User: What is the target, and where does the binder sit on it?

Target: MKINLPHYLMICLFCSVMVGCSKGEDADVNNSNPDPDPDPVESVVYDLTSANDSGVTGTATLIRNSNGTSTILIELENALEGLHPAAVHENSVSEGGPIAITLNDCECQVSETVITQLDDGTSISFDELMVFDGHLLIYQSEQSMDRVIARANIGSNAF

Starting binder: QNARFYFSAADDEGDEEAWISLYARAFEKMRERYGPRADAKMERFVRRFLQYARQRGWSDESILRYAQDDYPEFYEFIKRVLRRQ

Folding the sequences together gives this model.
């Protein structure tokens, strides 16, 4: 007679289901600390608005990287060909302030910069960047850094 | 003009607890980084949060109840902001 072996396999599979249930409980039980805070912010998007009638717009996205660093991704629209320098400045757009973080130049409408520190060497985390008292500027070119083509308040100035 | 926040686990714009946690942690980080200078900016964006929260259907009482145990300094700050309205 054939029978028993197939039925034992089905029974063993059902026992495995019980193990799966305990996996979730064991993971929670093994953590003696309280559970982590709720769902953290993974990214923040700021709208870049045209400055000096440039017609240049876009977004700056602050991204929490899985390795503990941050990224500022700039995506432009209507920028002319060439390199457009970018920086995070202290204070709001209206207040103005010095450069705090030099970003990679925007080329082909895009810039991506990994952030671990300010230009002065001070460490800065994603959670600190989210509240940084600053603004972001995109400049016409390396030769015309006094001409701003797009801007956004960021951090505490855009909350 | 205003930041748009994206949360990892919610797939959407975040729930009441996520937003309270965001603002409470932002409060802590600003106080650590800027000291008393941050209080004026904190007041402005807590007022914006409370306005947004009301549009989402979250009462001031619910927000205070959530903040009271976990974020006592933020709780006292929200209470101060509400008294000035």
């Amino acid at each position: 007679m054939k029978i028993n072996l197939p039925h034992y396999l089905m029974i063993c599979l059902f026992c495995s289901v019980m193990v799966g249930c305990s996996k979730g409980e064991d993971a929670d039980v093994n953590n003696s600390n309280p559970d982590p805070d709720p769902d953290p912010v993974e990214s923040v998007v700021y709208d870049l608005t045209s400055a000096n009638d440039s017609g240049v717009t876009g977004t700056a996205t602050l991204i929490r990287n899985s390795n503990g660093t941050s990224t500022i991704l700039i995506e432009l629209e209507n920028a002319l060909e060439g390199l457009h320098p970018a920086a995070v400045h202290e204070n709001s757009v209206s207040e103005g302030g010095p450069i705090a973080i030099t970003l990679n130049d925007c080329e082909c409408q895009v810039s991506e910069t990994v952030i671990t520190q300010l230009d002065d060497g001070t460490s800065i985390s994603f959670d600190e960047l989210m509240v940084f008292d600053g603004h972001l500027l995109i400049y016409q070119s390396e030769q015309s850094m006094d001409r701003v083509i797009a801007r956004a308040n960021i951090g505490s100035n855009a909350f | 003009q205003n930041a748009r926040f994206y949360f990892s686990a919610a797939d959407d714009e975040g729930d009441e607890e996520a937003w309270i946690s965001l603002y409470a942690r932002a409060f802590e980080k600003m106080r650590e980084r800027y000291g008393p200078r941050a209080d004026a900016k904190m007041e402005r964006f807590v007022r914006r949060f409370l306005q947004y929260a009301r549009q989402r259907g979250w009462s001031d009482e619910s927000i205070l109840r959530y903040a009271q145990d976990d974020y006592p300094e933020f709780y006292e700050f929200i209470k101060r902001v509400l008294r000035r309205q």

Reply: The target is a CHRD domain-containing protein from Robiginitalea, possibly just one domain of it. The site spans its D37 to D47 stretch, the region from D127 to D133, and the tail ending at F159. The 85-residue minibinder pairs its strand with the first stretch and lays two helices against the site. All structures and changes in binding here are predicted, not measured.

User: The first trial is A18F+K29L. In the binder's first helix, A18 grazes target D39 and K29 rests on target D127. Would ordering this give me a better binder?

Reply: Yes, a better one is predicted, and it becomes the incumbent. F18 packs on target P38, while L29 keeps D127 and adds V131. Binder Y23 gains a hydrogen bond to the target's F159 backbone, though binder L22 leaves target M130. Added nonpolar contact probably helps, but neither replacement can be credited alone.

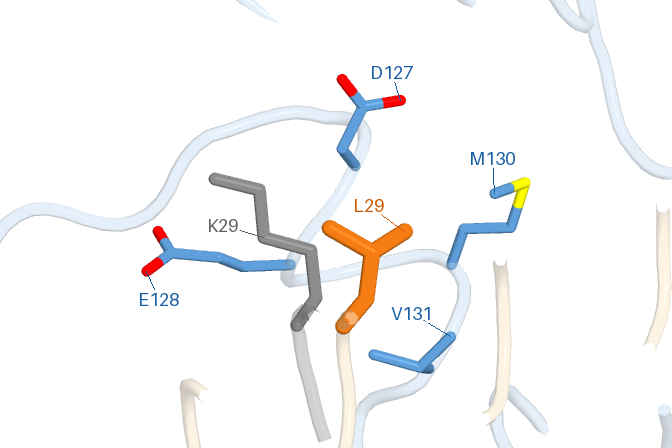
K29L near target D127, E128, M130 and V131, with the old side chain gray, the new one orange and target residues blue. Here and below, any dashes link polar atoms that lie close in one sampled model; the text goes by what most predictions agree on, which may be fewer bonds.

User: Binder Y6 pairs its backbone with target E42 and S43 and packs on V45; binder M30 touches target V131 and S156. Which binds more tightly, Y6N+M30N or the incumbent?

Reply: The incumbent, by prediction. The pose shifts, N6 hydrogen-bonds to target S43 but loses E42 and V45, and N30 only brushes target D133. Small polar side chains probably cover these valines poorly.

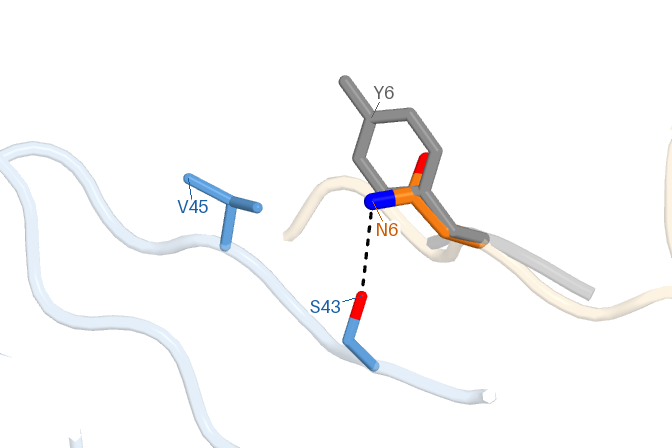
Y6N beside target S43 and V45.

User: The binder's first residue, Q1, hardly touches target A158. Does Q1N enhance binding?

Reply: No, it reduces predicted binding. N1 skims target N153, A158 and F159. Binder K41 gains a salt bridge to target E95, and binder R25 loses its bridge to target D37. These changes offer no clear explanation.

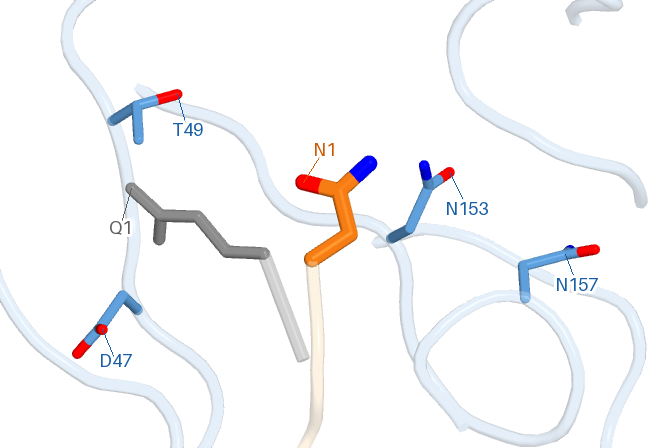
Q1N with target D47, T49, N153 and N157.

User: Binder A3 packs on target Y46 and A158, with a backbone bond to the latter. Binder L29 covers target D127 and V131. How would you classify A3K+L29Y?

Reply: Strongly affinity-reducing, in the model. K3 retains its neighbors and adds target F159, but Y29 trades its partners for target E128. The pose moves, and binder Y23 loses its bond to F159. Either larger side chain may fit poorly.

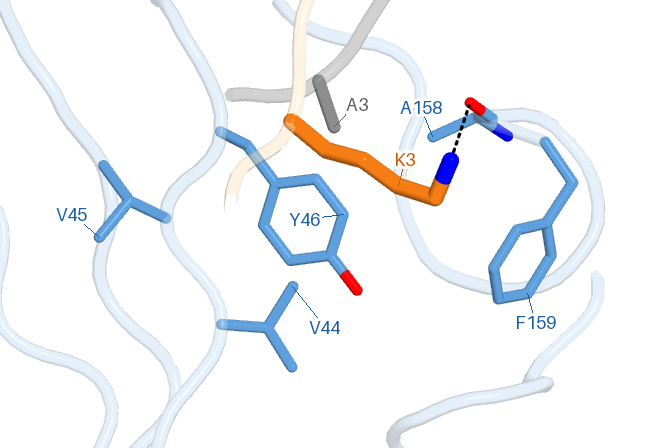
A3K among target V44, V45, Y46, A158 and F159.

User: In the binder's strand, R4 pairs with and packs on target V45 and forms a salt bridge with D47. Binder Y6 also lies on V45. Does R4M+Y6F weaken binding?

Reply: Yes, the predicted loss is large. M4 keeps only the backbone bond. F6 holds its pairing and V45 contact and adds packing on target M10, C12 and S43. The pose shifts, loosening the hold on the target's tail. Losing the charge pair is a plausible cause, but it is not isolated.

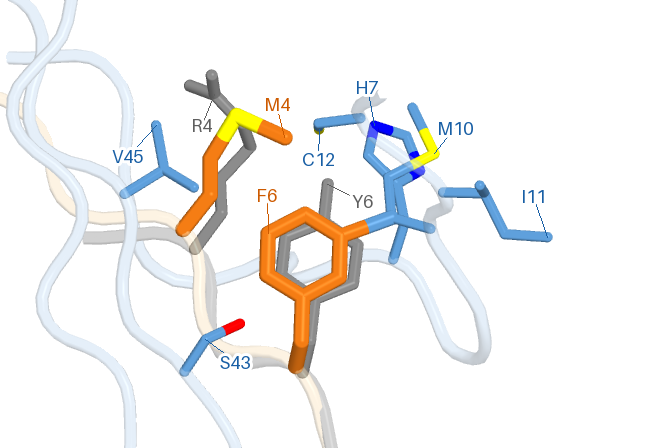
R4M+Y6F with target H7, M10, I11, C12, S43 and V45, the old binder overlaid on the new pose.

User: Binder A3 sits against target Y46 and A158, and binder R4 against target V45 and D47. Would ordering A3W+R4I get me a better binder?

Reply: No, a far worse one is expected. In a shifted pose, W3 only grazes target D39 and P40, I4 has no stable partner, and binder Y6 loses its backbone pairing. Tryptophan may be too bulky here, and isoleucine cannot form a salt bridge.

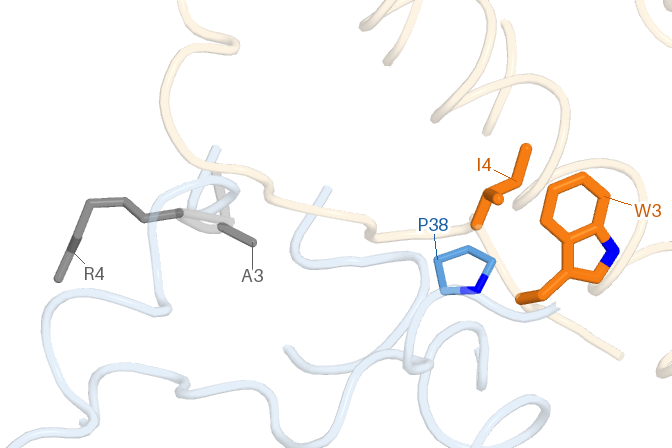
A3W+R4I near target P38, with the old binder overlaid on the new pose.

User: R25, in the binder's first helix, forms a salt bridge with target D37. Which binds more tightly, R25I or the incumbent?

Reply: The R25I variant, as predicted, so it becomes the incumbent, with F18 and L29 retained. I25 packs on target Y8 and P38. Covering those rings is probably worth more than the salt bridge, since charged groups pay a price for shedding water.

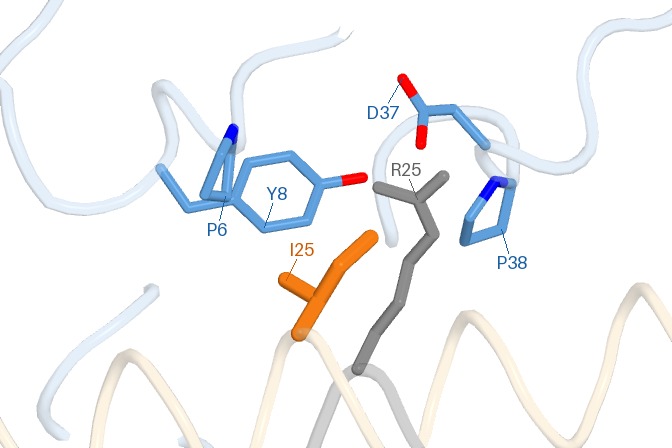
R25I with target P6, Y8, D37 and P38.

User: Y52, in the binder's second helix, has no lasting target contact. Does Y52L enhance binding?

Reply: No, computed binding falls. L52 makes no lasting contact either, yet the pose shifts. The tyrosine may support the binder's own shape, though the contacts do not show why it matters.

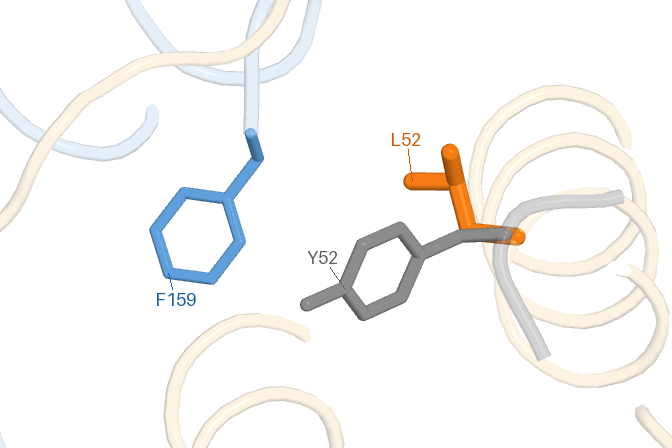
Y52L near target F159.

User: In that helix, binder R48 hydrogen-bonds to the backbone of target S156 and N157 and packs on N157 and A158. How would you classify R48N?

Reply: Affinity-reducing, by prediction. N48 has no steady hold on the target. Asparagine is probably too short to reach the backbone oxygens available to arginine.

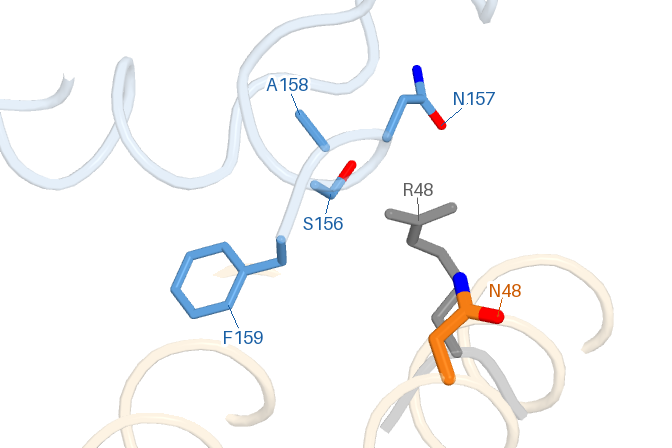
R48N facing target S156, N157, A158 and F159.

User: Binder Q1 brushes target A158, and binder K41 packs and forms a salt bridge with target D133. Does Q1N+K41R weaken binding?

Reply: Yes, in the model it does. N1 grazes target A158 and F159, R41 preserves both D133 interactions, and binder R48 comes off A158. Q1N also fared worse alone, so arginine need not be the cause.

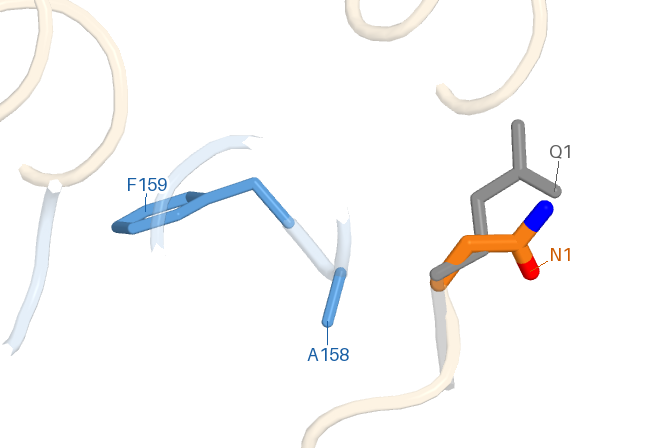
Q1N beside target A158 and F159.

User: F5, in the binder's strand, nestles among target V41, V44, M130 and F159. Would ordering F5L give me a better binder?

Reply: No, the prediction is much worse. L5 retains target V41 and F159 but loses V44 and M130. Leucine is also hydrophobic, but apparently cannot fill the space that the ring spans.

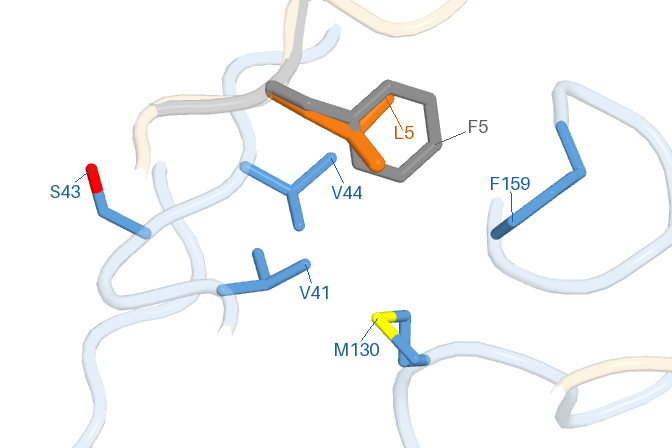
F5L among target V41, S43, V44, M130 and F159.

User: G14, in a binder loop, makes no steady target contact. Which binds more tightly, G14E or the incumbent?

Reply: Neither; the predictions look about equivalent, and the incumbent stays. E14 also finds no partner, which may explain the tolerance. The pose does shift, bringing binder D11 near the like charge of target D39.

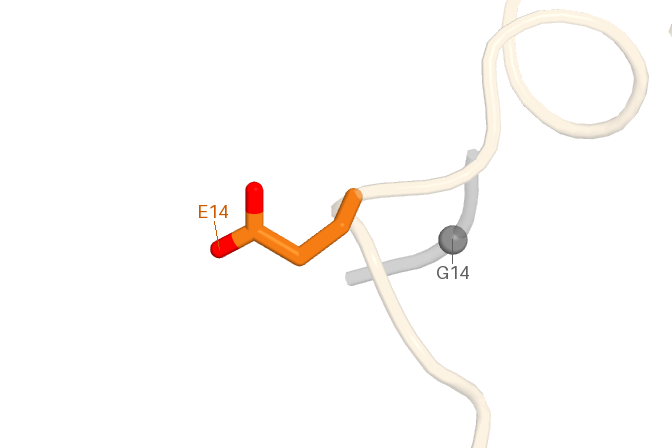
G14E, with no target residue close enough to draw.

User: Binder A9 lightly touches target D39, while A67, in the binder's third helix, has no stable target contact. Does A9G+A67I enhance binding?

Reply: No, it lowers predicted binding. G9 still skims D39, and I67 gains no target contact. The interface does not explain this; a looser loop or altered internal packing might.

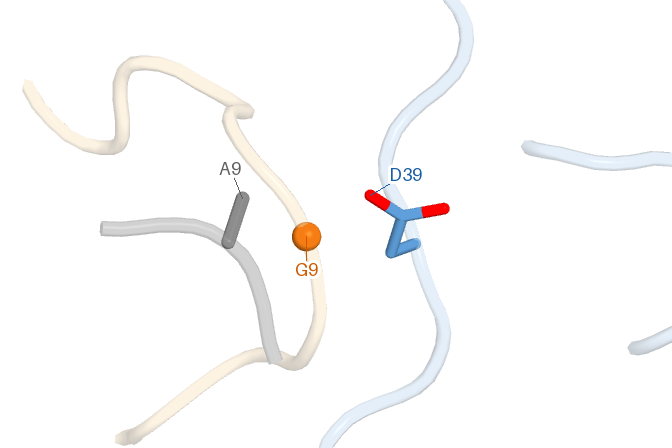
A9G next to target D39.

User: Binder Y6 pairs with target E42 and S43 and covers V45; binder E32 has no steady partner on the target. How would you classify Y6L+E32H?

Reply: Affinity-reducing, as computed. L6 keeps the backbone bonds but loses V45, and H32 finds no partner. Binder F7 and R48 also shed contacts. Leucine may cover the target strand less well, though its effect is not isolated.

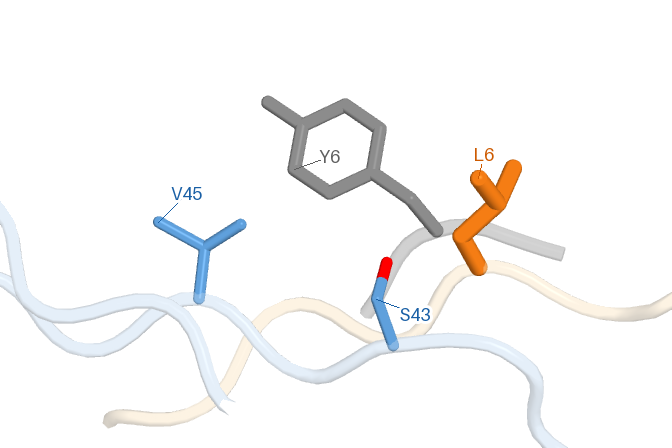
Y6L beside target S43 and V45.

User: Y34, in the binder's first helix, packs on target D133 and hydrogen-bonds to its backbone. Does Y34R weaken binding?

Reply: Yes, weaker binding is predicted. R34 forms a salt bridge with D133 instead, and binder K41 and R44 gain bridges to target E95. Binder R48 loses its bond to target N157. The added charge pairs apparently cannot replace the ring's packing and the backbone bonds.

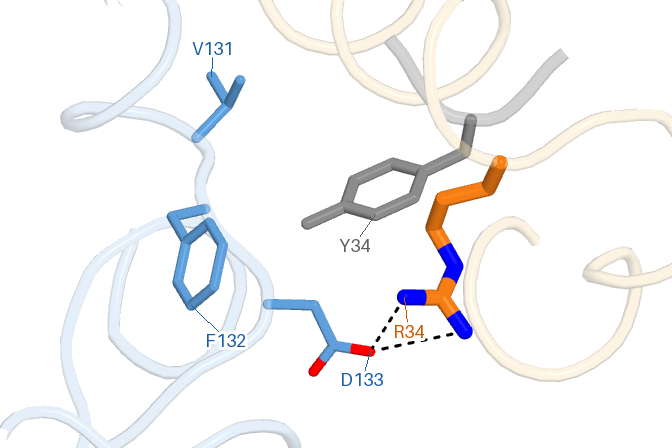
Y34R with target V131, F132 and D133.

User: Binder Y23 packs on target F159 and hydrogen-bonds to its backbone. Would ordering Y23R give me a better binder?

Reply: No, a worse one is expected. R23 still touches F159 but lacks the bond, the pose shifts, and binder R48 again loses its bond to target N157. Tyrosine probably suits this spot by offering both a ring and a well-placed hydroxyl.

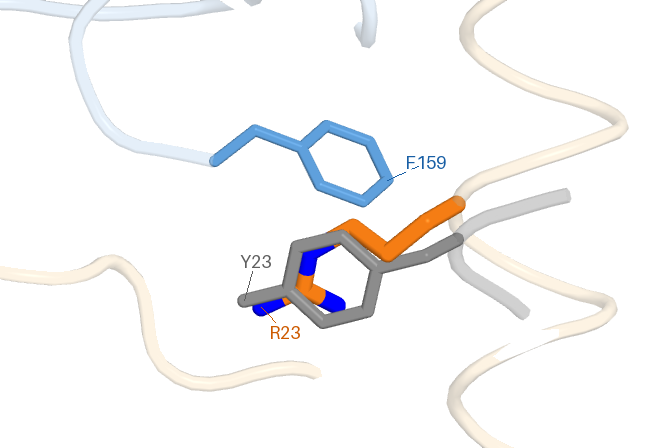
Y23R against target F159.

User: Which design is best overall?

Reply: The incumbent, carrying A18F+R25I+K29L. It is predicted to bind far better than the start, with a confidently modelled interface.

Final binder: QNARFYFSAADDEGDEEFWISLYAIAFELMRERYGPRADAKMERFVRRFLQYARQRGWSDESILRYAQDDYPEFYEFIKRVLRRQ

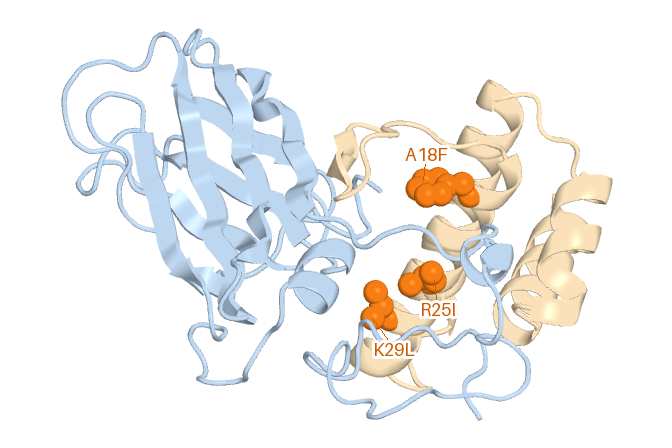
The whole final complex, with the target pale blue, the binder pale orange and side chains that differ from the start as orange spheres.

User: What does this target want from a binder?

Reply: The predictions favor a binder strand paired with target E42, S43 and V45, with phenylalanine at binder position 5 filling the hydrophobic pocket. They also favor keeping binder A3, R4 and Y6, although these were changed only in combinations.

Along the binder's first helix, they favor nonpolar side chains: I25 on target Y8 and P38 and, with evidence only as a pair, F18 on P38 and L29 on V131. Binder Y23 and Y34 supply ring packing and bonds to the target backbone, while the long R48 holds the target's tail.

The predictions argue against shrinking binder F5 or R48, trading those tyrosines for arginine, or chasing salt bridges at the expense of packing. Even binder residues with little target contact, such as Q1 and Y52, are not necessarily free to change.